Scientist: How does an antibody grip a mostly helical surface where glutamates lie among hydrophobic side chains? It has to cover the greasy parts without leaving a buried carboxylate short of a partner.

The target is a MafI family immunity protein from Gottfriedia, possibly one domain of it: MNLNSQIKNIVEGMSELSKNDIQAINELLVHDEWGVALEHLCASLIEDNINISNEQFIEIRNIGEKMKMESSLWEELNYFIR

The starting design is an antibody Fv: VH: EVQLVESGGGLVQPKGSLKLSCAASGFTLRYAFMNWVRQAPGKGLEWVARISLSVFNYVTYYADSVKDRFTISRDDSQSMLYLQMNNLKTEDTAMYYCVRIFFNYWGQGTSVTVSS VL: DIQMTQSPASLSASVGETVTITCRASGNIKGYLAWFQQKQGKSPQLLVYNANKLADGVPSRFSGSGSGTQYSLKINSLQPEDFGSYYCQHVYSPPYTFGGGTKLEIK

A model of the two together, with the target as the first chain:
């Protein structure tokens, strides 16, 4: 499964994300801006206080690690695990 | 190791201005929502301001007590957070802390005294 | 804006006692509550997040509980190093207001 599809699937599983955030992330994915899409997702979860499952956190971390992004991007999501 | 180091505090007269700085290290600042929190001598903690990320166009939030007088800003390329304080009042006298998101990392604070 | 009402404002206790500090939110904060300890002359330190999760390195004698508008911090078997001030804070939505604090003193 490619990173585009993985990020898209995560976003679709998060019903609490706003329509504007979903649209912004999907537009980034259409343009292959996977890193910026993941950054937007992490930022949106924090800004809107959206709780995530441990499974969702692991999925986000794995994507970030595959893209070799700095761990500080997702580390604070630990505070949002239900 | 995450470190936050505040500076720029000091003694200032009422209606004066002061700019606080916070140097961040040990993490990528541009991924972090940042805050200022203050504590007047012998008093409790008061949240002051928050600044969001570039993906949200650096939207800011302020406590009512400082709104329109204080401006939070950031320079992600230099790993710096700022608090511009204008029209200072004696009730702004406090220790000011730079705080990383969810208040899990605090600097040592910088002291501001507003006195005539 | 959501206000946090913390009680008691001060508390005297002996080593080995169990103490409880409470916070009430003026609106539902959905468990987005943190507890901080501040020792004299030091920066605050996170003890509990998400109402009941211990921060790294925090002893298990600390525990948080609560939901909705009512929250508590419990310290079992009080130790000499536990004296200082304690604050709750909601992180539900700005402004992220703190409770008024509880000064815990040795009896």
């Amino acid at each position: 499964m490619n990173l585009n599809s993985q990020i898209k699937n995560i976003v679709e599983g998060m019903s609490e994300l706003s329509k504007n955030d979903i649209q912004a992330i999907n537009e980034l994915l259409v343009h292959d801006e996977w890193g910026v899409a993941l950054e937007h997702l992490c930022a949106s979860l924090i800004e809107d206080n959206i709780n995530i499952s441990n499974e969702q956190f692991i999925e986000i971390r794995n994507i970030g690690e595959k893209m070799k992004m700095e761990s500080s991007l997702w580390e604070e999501l630990n505070y949002f695990i239900r | 190791e995450v470190q936050l180091v505040e500076s720029g505090g000091g003694l200032v007269q009422p209606k004066g201005s002061l700019k606080l700085s916070c140097a961040a290290s040990g993490f990528t600042l541009r991924y972090a929502f940042m805050n200022w929190v203050r504590q007047a001598p012998g008093k409790g903690l008061e949240w002051v301001a928050r600044i969001s990320l570039s993906v949200f166009n650096y939207v800011t939030y302020y406590a009512d007590s400082v709104k329109d007088r204080f401006t939070i800003s950031r320079d992600d390329s230099q790993s710096m957070l700022y608090l511009q304080m204008n029209n200072l009042k004696t009730e702004d006298t406090a220790m000011y802390y730079c705080v990383r998101i969810f208040f899990n990392y605090w600097g040592q604070g910088t002291s501001v005294t507003v006195s005539s | 804006d959501i206000q946090m009402t913390q009680s008691p404002a001060s508390l005297s206790a002996s080593v080995g006692e169990t103490v409880t500090i409470t916070c009430r939110a003026s609106g539902n904060i959905k468990g987005y509550l943190a507890w901080f300890q501040q020792k004299q002359g030091k920066s605050p330190q996170l003890l509990v997040y998400n109402a009941n999760k211990l921060a790294d390195g925090v002893p298990s004698r600390f525990s948080g509980s609560g939901s909705g508008t009512q929250y508590s911090l419990k310290i079992n078997s009080l130790q000499p190093e536990d004296f200082g001030s304690y604050y709750c804070q909601h992180v539900y939505s700005p402004p992220y207001t703190f409770g008024g604090g509880t000064k815990l003193e040795i009896k």

Colleague: Every structure and outcome here is computed, and none has been tested by experiment. H: and L: mark the antibody's heavy and light chains, each numbered sequentially, and residues without a prefix belong to the target.

Scientist: The first candidate has A to L at position H:32, in CDR-H1, where alanine makes no steady contact with the target. What happens?

Colleague: Predicted affinity increases greatly, and this becomes the current lead. Leucine rests against E76, H:F56 reaches H40, and the H:T28 backbone hydrogen-bonds to E70, although H:Y31 loses its bond to E39. The larger side chain probably fills spare room and settles the loop.

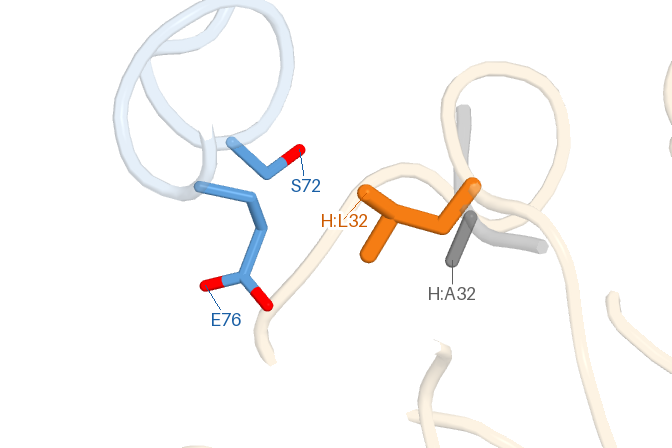
A to L at position H:32 beside target S72 and E76, with the old side chain gray, the new one orange and target residues blue. In every panel, a dashed line is a polar contact in that particular model; the description keeps to bonds found in a majority of the models.

Scientist: And K to R at position L:53, in CDR-L2? That lysine has no lasting target contact either.

Colleague: The modelled interaction is about the same, so the lead stands. Arginine hydrogen-bonds to the backbone of I81, which apparently adds little.

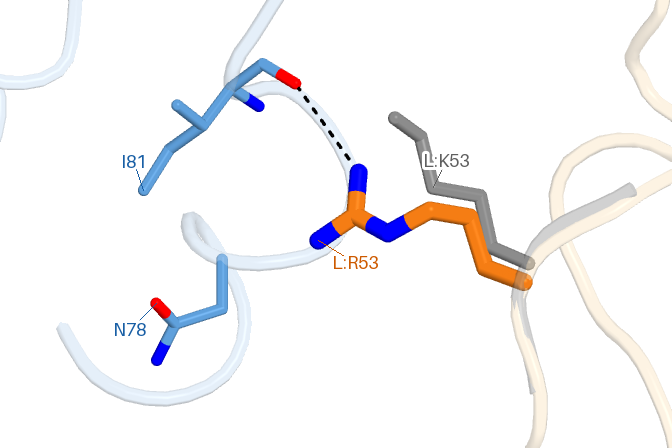
K to R at position L:53, with target N78 and I81.

Scientist: H:Y31 in CDR-H1 lies against E39, M69, E70 and L73. What about Y to H at position H:31?

Colleague: It is heavily disfavored by the calculation, and no reliable binding pose emerges. The smaller, more polar ring may be unable to cover that patch.

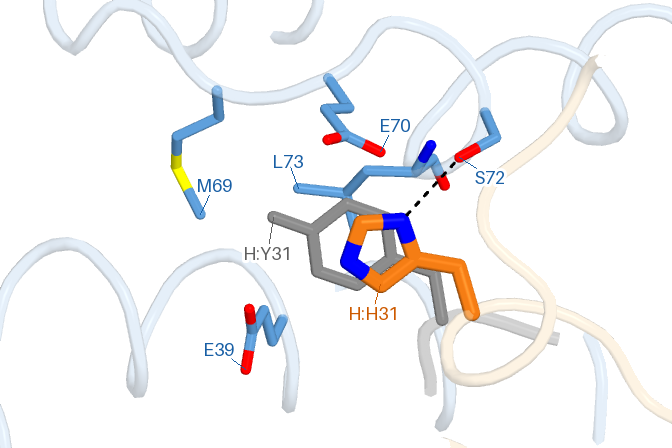
Y to H at position H:31, with target E39, M69, E70, S72 and L73.

Scientist: In CDR-H3, H:R100 forms a salt bridge with E76. How does R to N at position H:100 fare?

Colleague: The modelled interaction gets much weaker. Asparagine hydrogen-bonds to E76, but the bonds from H:N104 to E76 and from H:T28 to E70 through its backbone are lost. A short, neutral amide seems a poor substitute for a positive charge.

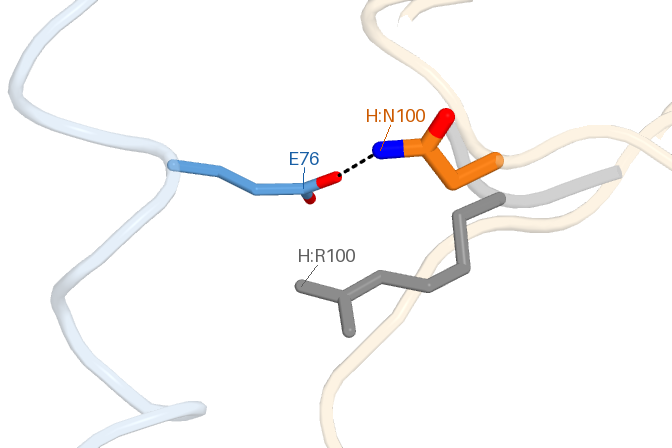
R to N at position H:100, with target E76.

Scientist: Take F to Y at position H:56, in CDR-H2, where the ring contacts H40, A43, S44 and E47.

Colleague: Predicted affinity is essentially unchanged, and the mutation is not kept. Tyrosine hydrogen-bonds to D21 and S44 while still touching H40 and E47. Those bonds may only repay the cost of stripping water from the hydroxyl.

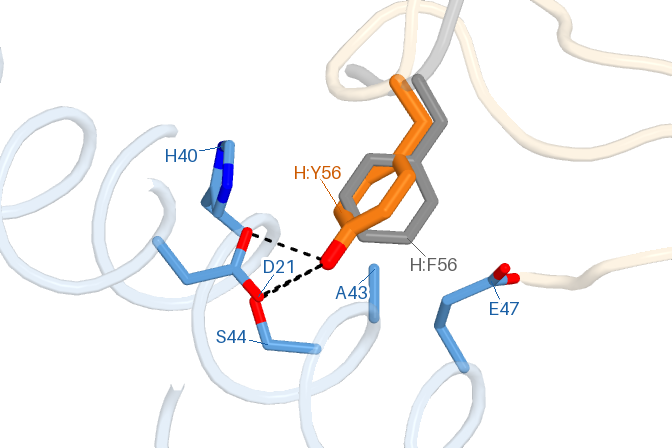
F to Y at position H:56, with target D21, H40, A43, S44 and E47.

Scientist: H:F27 in CDR-H1 only grazes E70 and S72. What does F to H at position H:27 do?

Colleague: That candidate underperforms in silico. Histidine sits against S72, but neighboring H:T28 loses hydrogen bonds to E70 and S72, and H:Y31 slips off E70. Phenylalanine probably helps by shaping the loop.

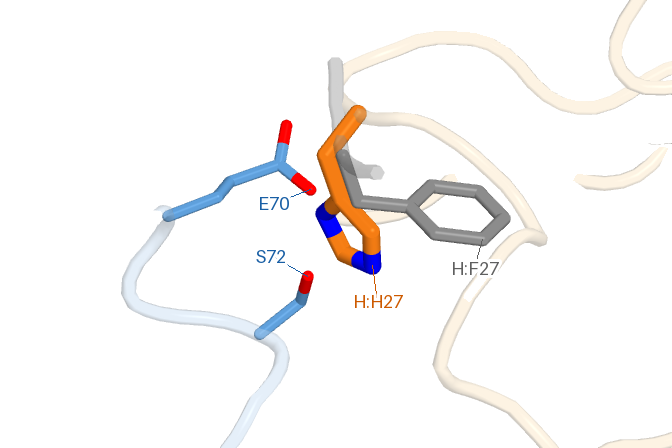
F to H at position H:27, with target E70 and S72.

Scientist: What about I to A at position H:101, in CDR-H3? In the lead, isoleucine just brushes I46 and E76.

Colleague: Predicted affinity decreases. Alanine touches E76 and H:R100 gains a salt bridge with E75, but H:F33 leaves A43 and H:F56 leaves H40. Removing bulk may let the antibody shift on the helix.

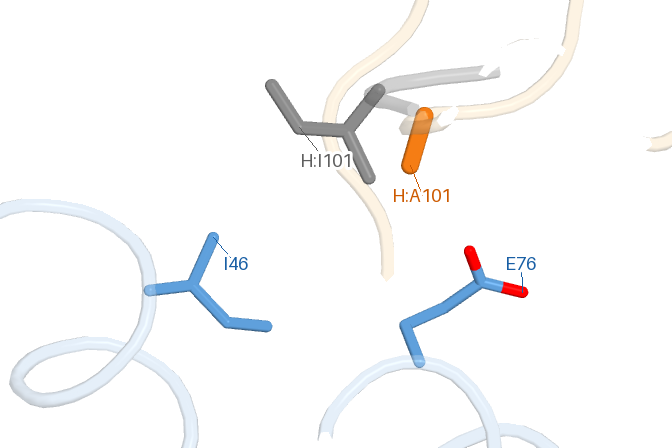
I to A at position H:101, with target I46 and E76.

Scientist: And I to Q at position H:101, replacing the same lightly touching isoleucine?

Colleague: The modelled interaction gets stronger, making this the current lead, with H:L32 retained. Glutamine lies against I46 and hydrogen-bonds to E76. Its length and polar tip seem to suit this mixed spot, enough to offset losing the H:R50 salt bridge with E47 and the H:F102 contacts with I46 and E76.

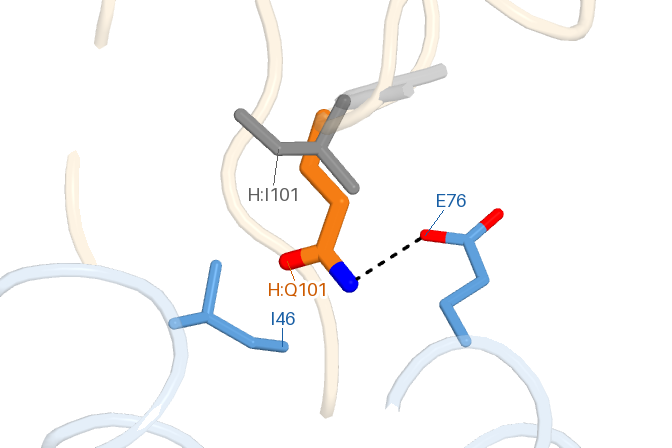
I to Q at position H:101, with target I46 and E76.

Scientist: H:Y31 still covers E39, M69, E70 and L73. How about Y to T at position H:31?

Colleague: Predicted affinity decreases sharply. Threonine keeps E39 and L73 but misses M69 and E70, presumably because it is too short to span the patch.

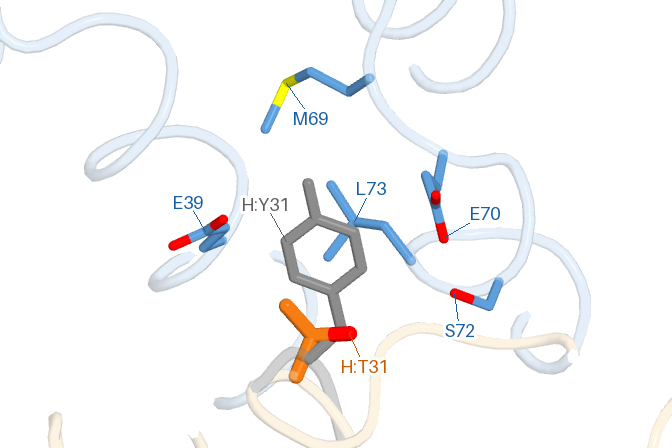
Y to T at position H:31, with target E39, M69, E70, S72 and L73.

Scientist: In CDR-H1, H:T28 hydrogen-bonds to E70 and S72 through its backbone, and to E70 through its hydroxyl. What comes of T to I at position H:28?

Colleague: It underperforms badly in silico. Isoleucine touches E70 and keeps the backbone bond to S72, but no longer hydrogen-bonds to E70. That glutamate likely needs a polar partner.

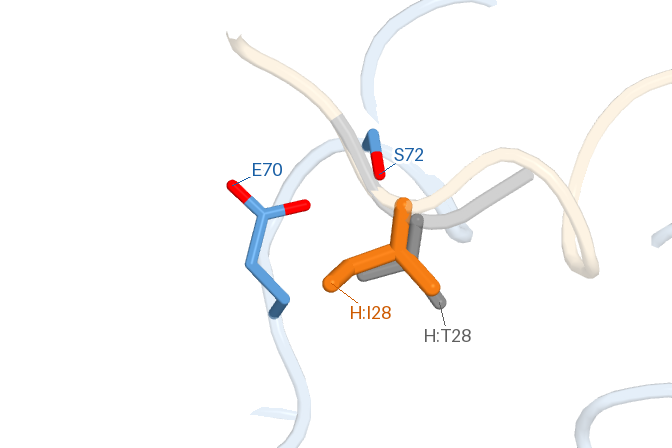
T to I at position H:28, with target E70 and S72.

Scientist: Consider F to W at position H:27, where phenylalanine makes only glancing contact with E70 and S72.

Colleague: The modelled interaction gets far weaker. Tryptophan scarcely meets E70, and, as with histidine, H:T28 loses bonds to E70 and S72 while H:Y31 leaves E70. Both a smaller and a larger ring seem to disturb the loop.

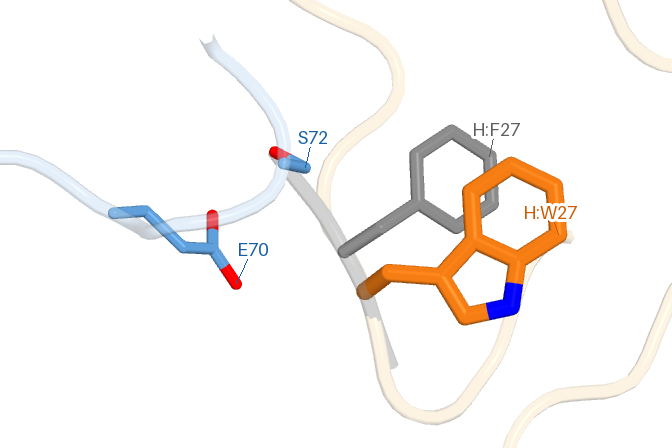
F to W at position H:27, with target E70 and S72.

Scientist: What about Y to N at position H:31, replacing the ring over E39, M69, E70 and L73?

Colleague: The calculation strongly disfavors it and gives no trustworthy pose. Along with histidine and threonine, this suggests that a smaller polar group cannot replace tyrosine's broad face.

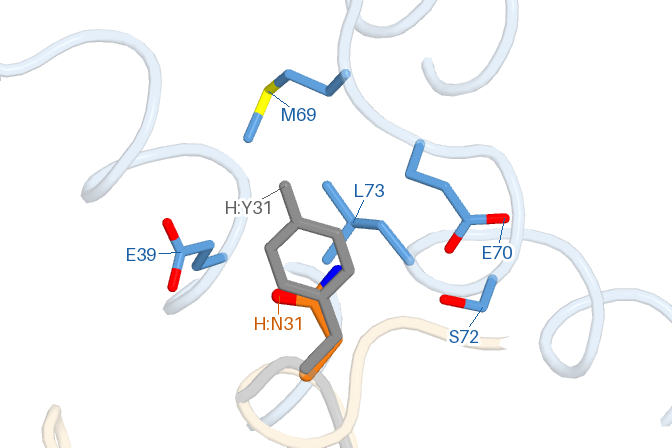
Y to N at position H:31, laid onto the earlier design's pose, with target E39, M69, E70, S72 and L73.

Scientist: And R to Y at position H:100, in place of the arginine paired with E76?

Colleague: This underperforms by a wide margin in silico, with the pose left uncertain. Tyrosine and asparagine differ in size but are both neutral, which points to charge as the missing feature.

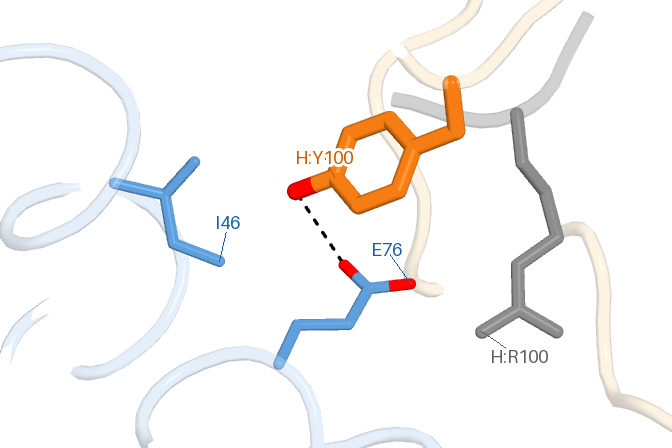
R to Y at position H:100, with target I46 and E76.

Scientist: H:V55 in CDR-H2 leans on H40. How does V to R at position H:55 compare?

Colleague: Predicted affinity decreases. Arginine hydrogen-bonds to H40 and touches A43, but H:Y31 loses M69, H:F33 loses A43 and H:F56 loses H40. The long side chain may displace its neighbors.

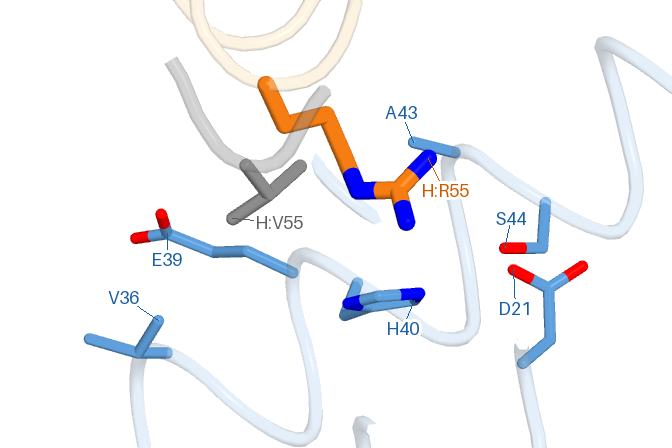
V to R at position H:55, with target D21, V36, E39, H40, A43 and S44.

Scientist: In CDR-H1, H:F33 sits against A43, I46 and E47. What follows from F to N at position H:33?

Colleague: The modelled interaction gets much weaker. Asparagine hardly reaches I46 and E47, while H:Y31 loses M69 and H:F56 loses H40. A small amide probably covers this largely nonpolar spot poorly.

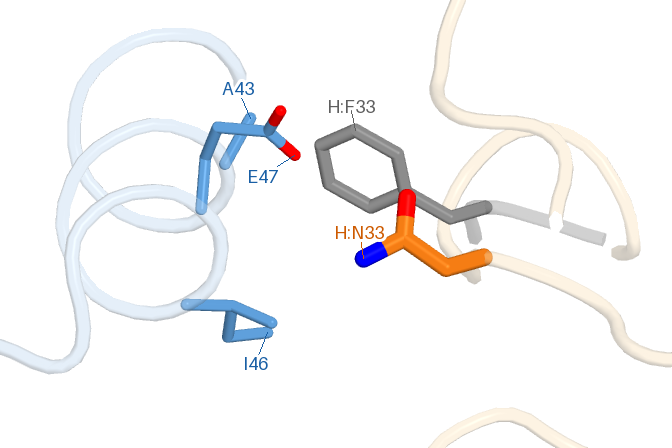
F to N at position H:33, with target A43, I46 and E47.

Scientist: And F to A at position H:33, removing that ring from A43, I46 and E47?

Colleague: It is disfavored by the calculation, though less than asparagine. Alanine holds no steady target contact. Both lose the ring's coverage, and asparagine may pay extra for placing a polar group there.

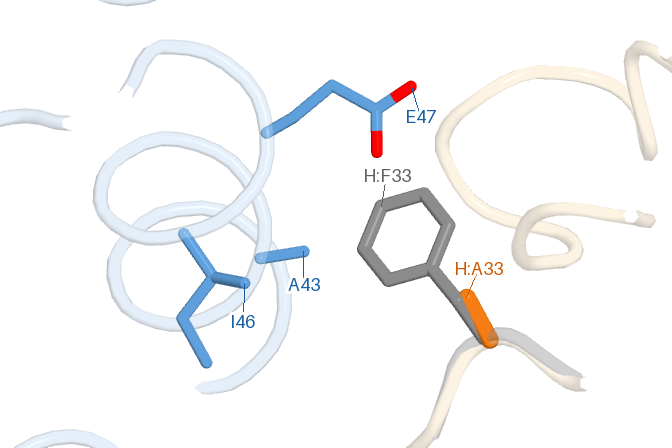
F to A at position H:33, with target A43, I46 and E47.

Scientist: What about V to L at position H:55, the valine resting on H40?

Colleague: Predicted affinity decreases steeply. Leucine touches E39 and H40, but H:Y31 comes off M69 and H:F56 comes off S44. Like arginine, it may crowd the site, though the contacts don't explain why it fares worse.

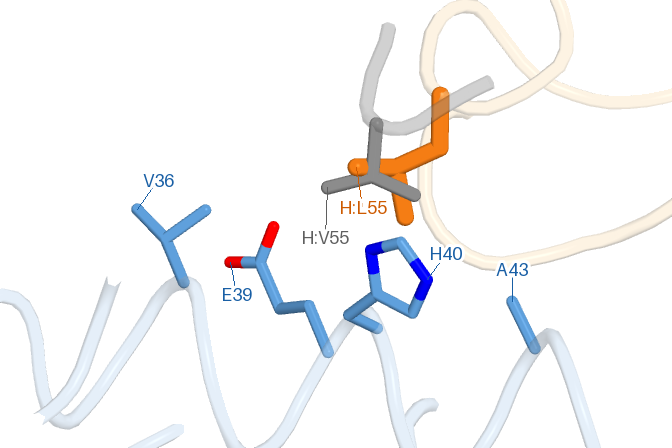
V to L at position H:55, with target V36, E39, H40 and A43.

Scientist: How does F to L at position H:56 fare, given the ring's contacts with H40, A43, S44 and E47?

Colleague: It outperforms the current lead in silico and replaces it. Leucine keeps H40, A43 and E47. H:V55 gains contact with E39 and a backbone hydrogen bond to H40, although H:Q101 loses I46. A smaller hydrophobic side chain may let the loop sit closer.

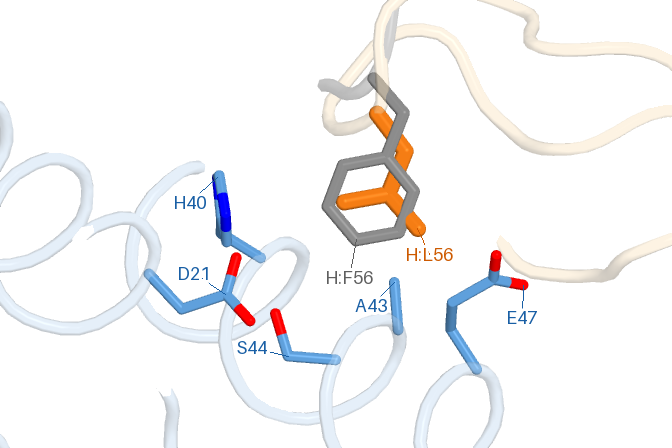
F to L at position H:56, with target D21, H40, A43, S44 and E47.

Scientist: Which design is best overall?

Colleague: That one, which carries A to L at position H:32, I to Q at position H:101 and F to L at position H:56. Its predicted affinity is far above that of the start, and its interface is modelled with confidence, with H:L32 now against S72.

Its sequence is: VH: EVQLVESGGGLVQPKGSLKLSCAASGFTLRYLFMNWVRQAPGKGLEWVARISLSVLNYVTYYADSVKDRFTISRDDSQSMLYLQMNNLKTEDTAMYYCVRQFFNYWGQGTSVTVSS VL: DIQMTQSPASLSASVGETVTITCRASGNIKGYLAWFQQKQGKSPQLLVYNANKLADGVPSRFSGSGSGTQYSLKINSLQPEDFGSYYCQHVYSPPYTFGGGTKLEIK

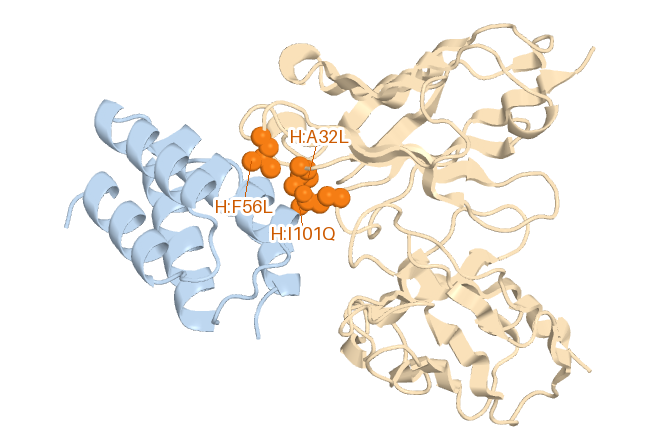
The whole final complex, with the target pale blue, the binder pale orange and side chains that differ from the start as orange spheres.

Scientist: So what does this target want from a binder?

Colleague: The predictions favor polar partners for its glutamates: arginine at H:100 and glutamine at H:101 for E76, and threonine at H:28 for E70. They favor broad rings on the mixed patches, with tyrosine at H:31 over M69 and L73 and phenylalanine at H:33 over A43 and I46. Modest hydrophobic side chains suit the rest, with leucine at H:32 and H:56 and valine at H:55, while phenylalanine at H:27 probably supports the loop. H:R30 also pairs with E39, H:Y61 bonds to E47, and the light chain contacts N49 and Y79, though no mutation tests those contacts directly.

The calculation argues against shrinking the rings at H:31 and H:33, removing the charge at H:100 or the hydroxyl at H:28, cutting H:101 back to alanine, enlarging H:55, or swapping the ring at H:27. An added hydrogen bond alone is no reason to expect tighter binding, especially if neighboring contacts are lost.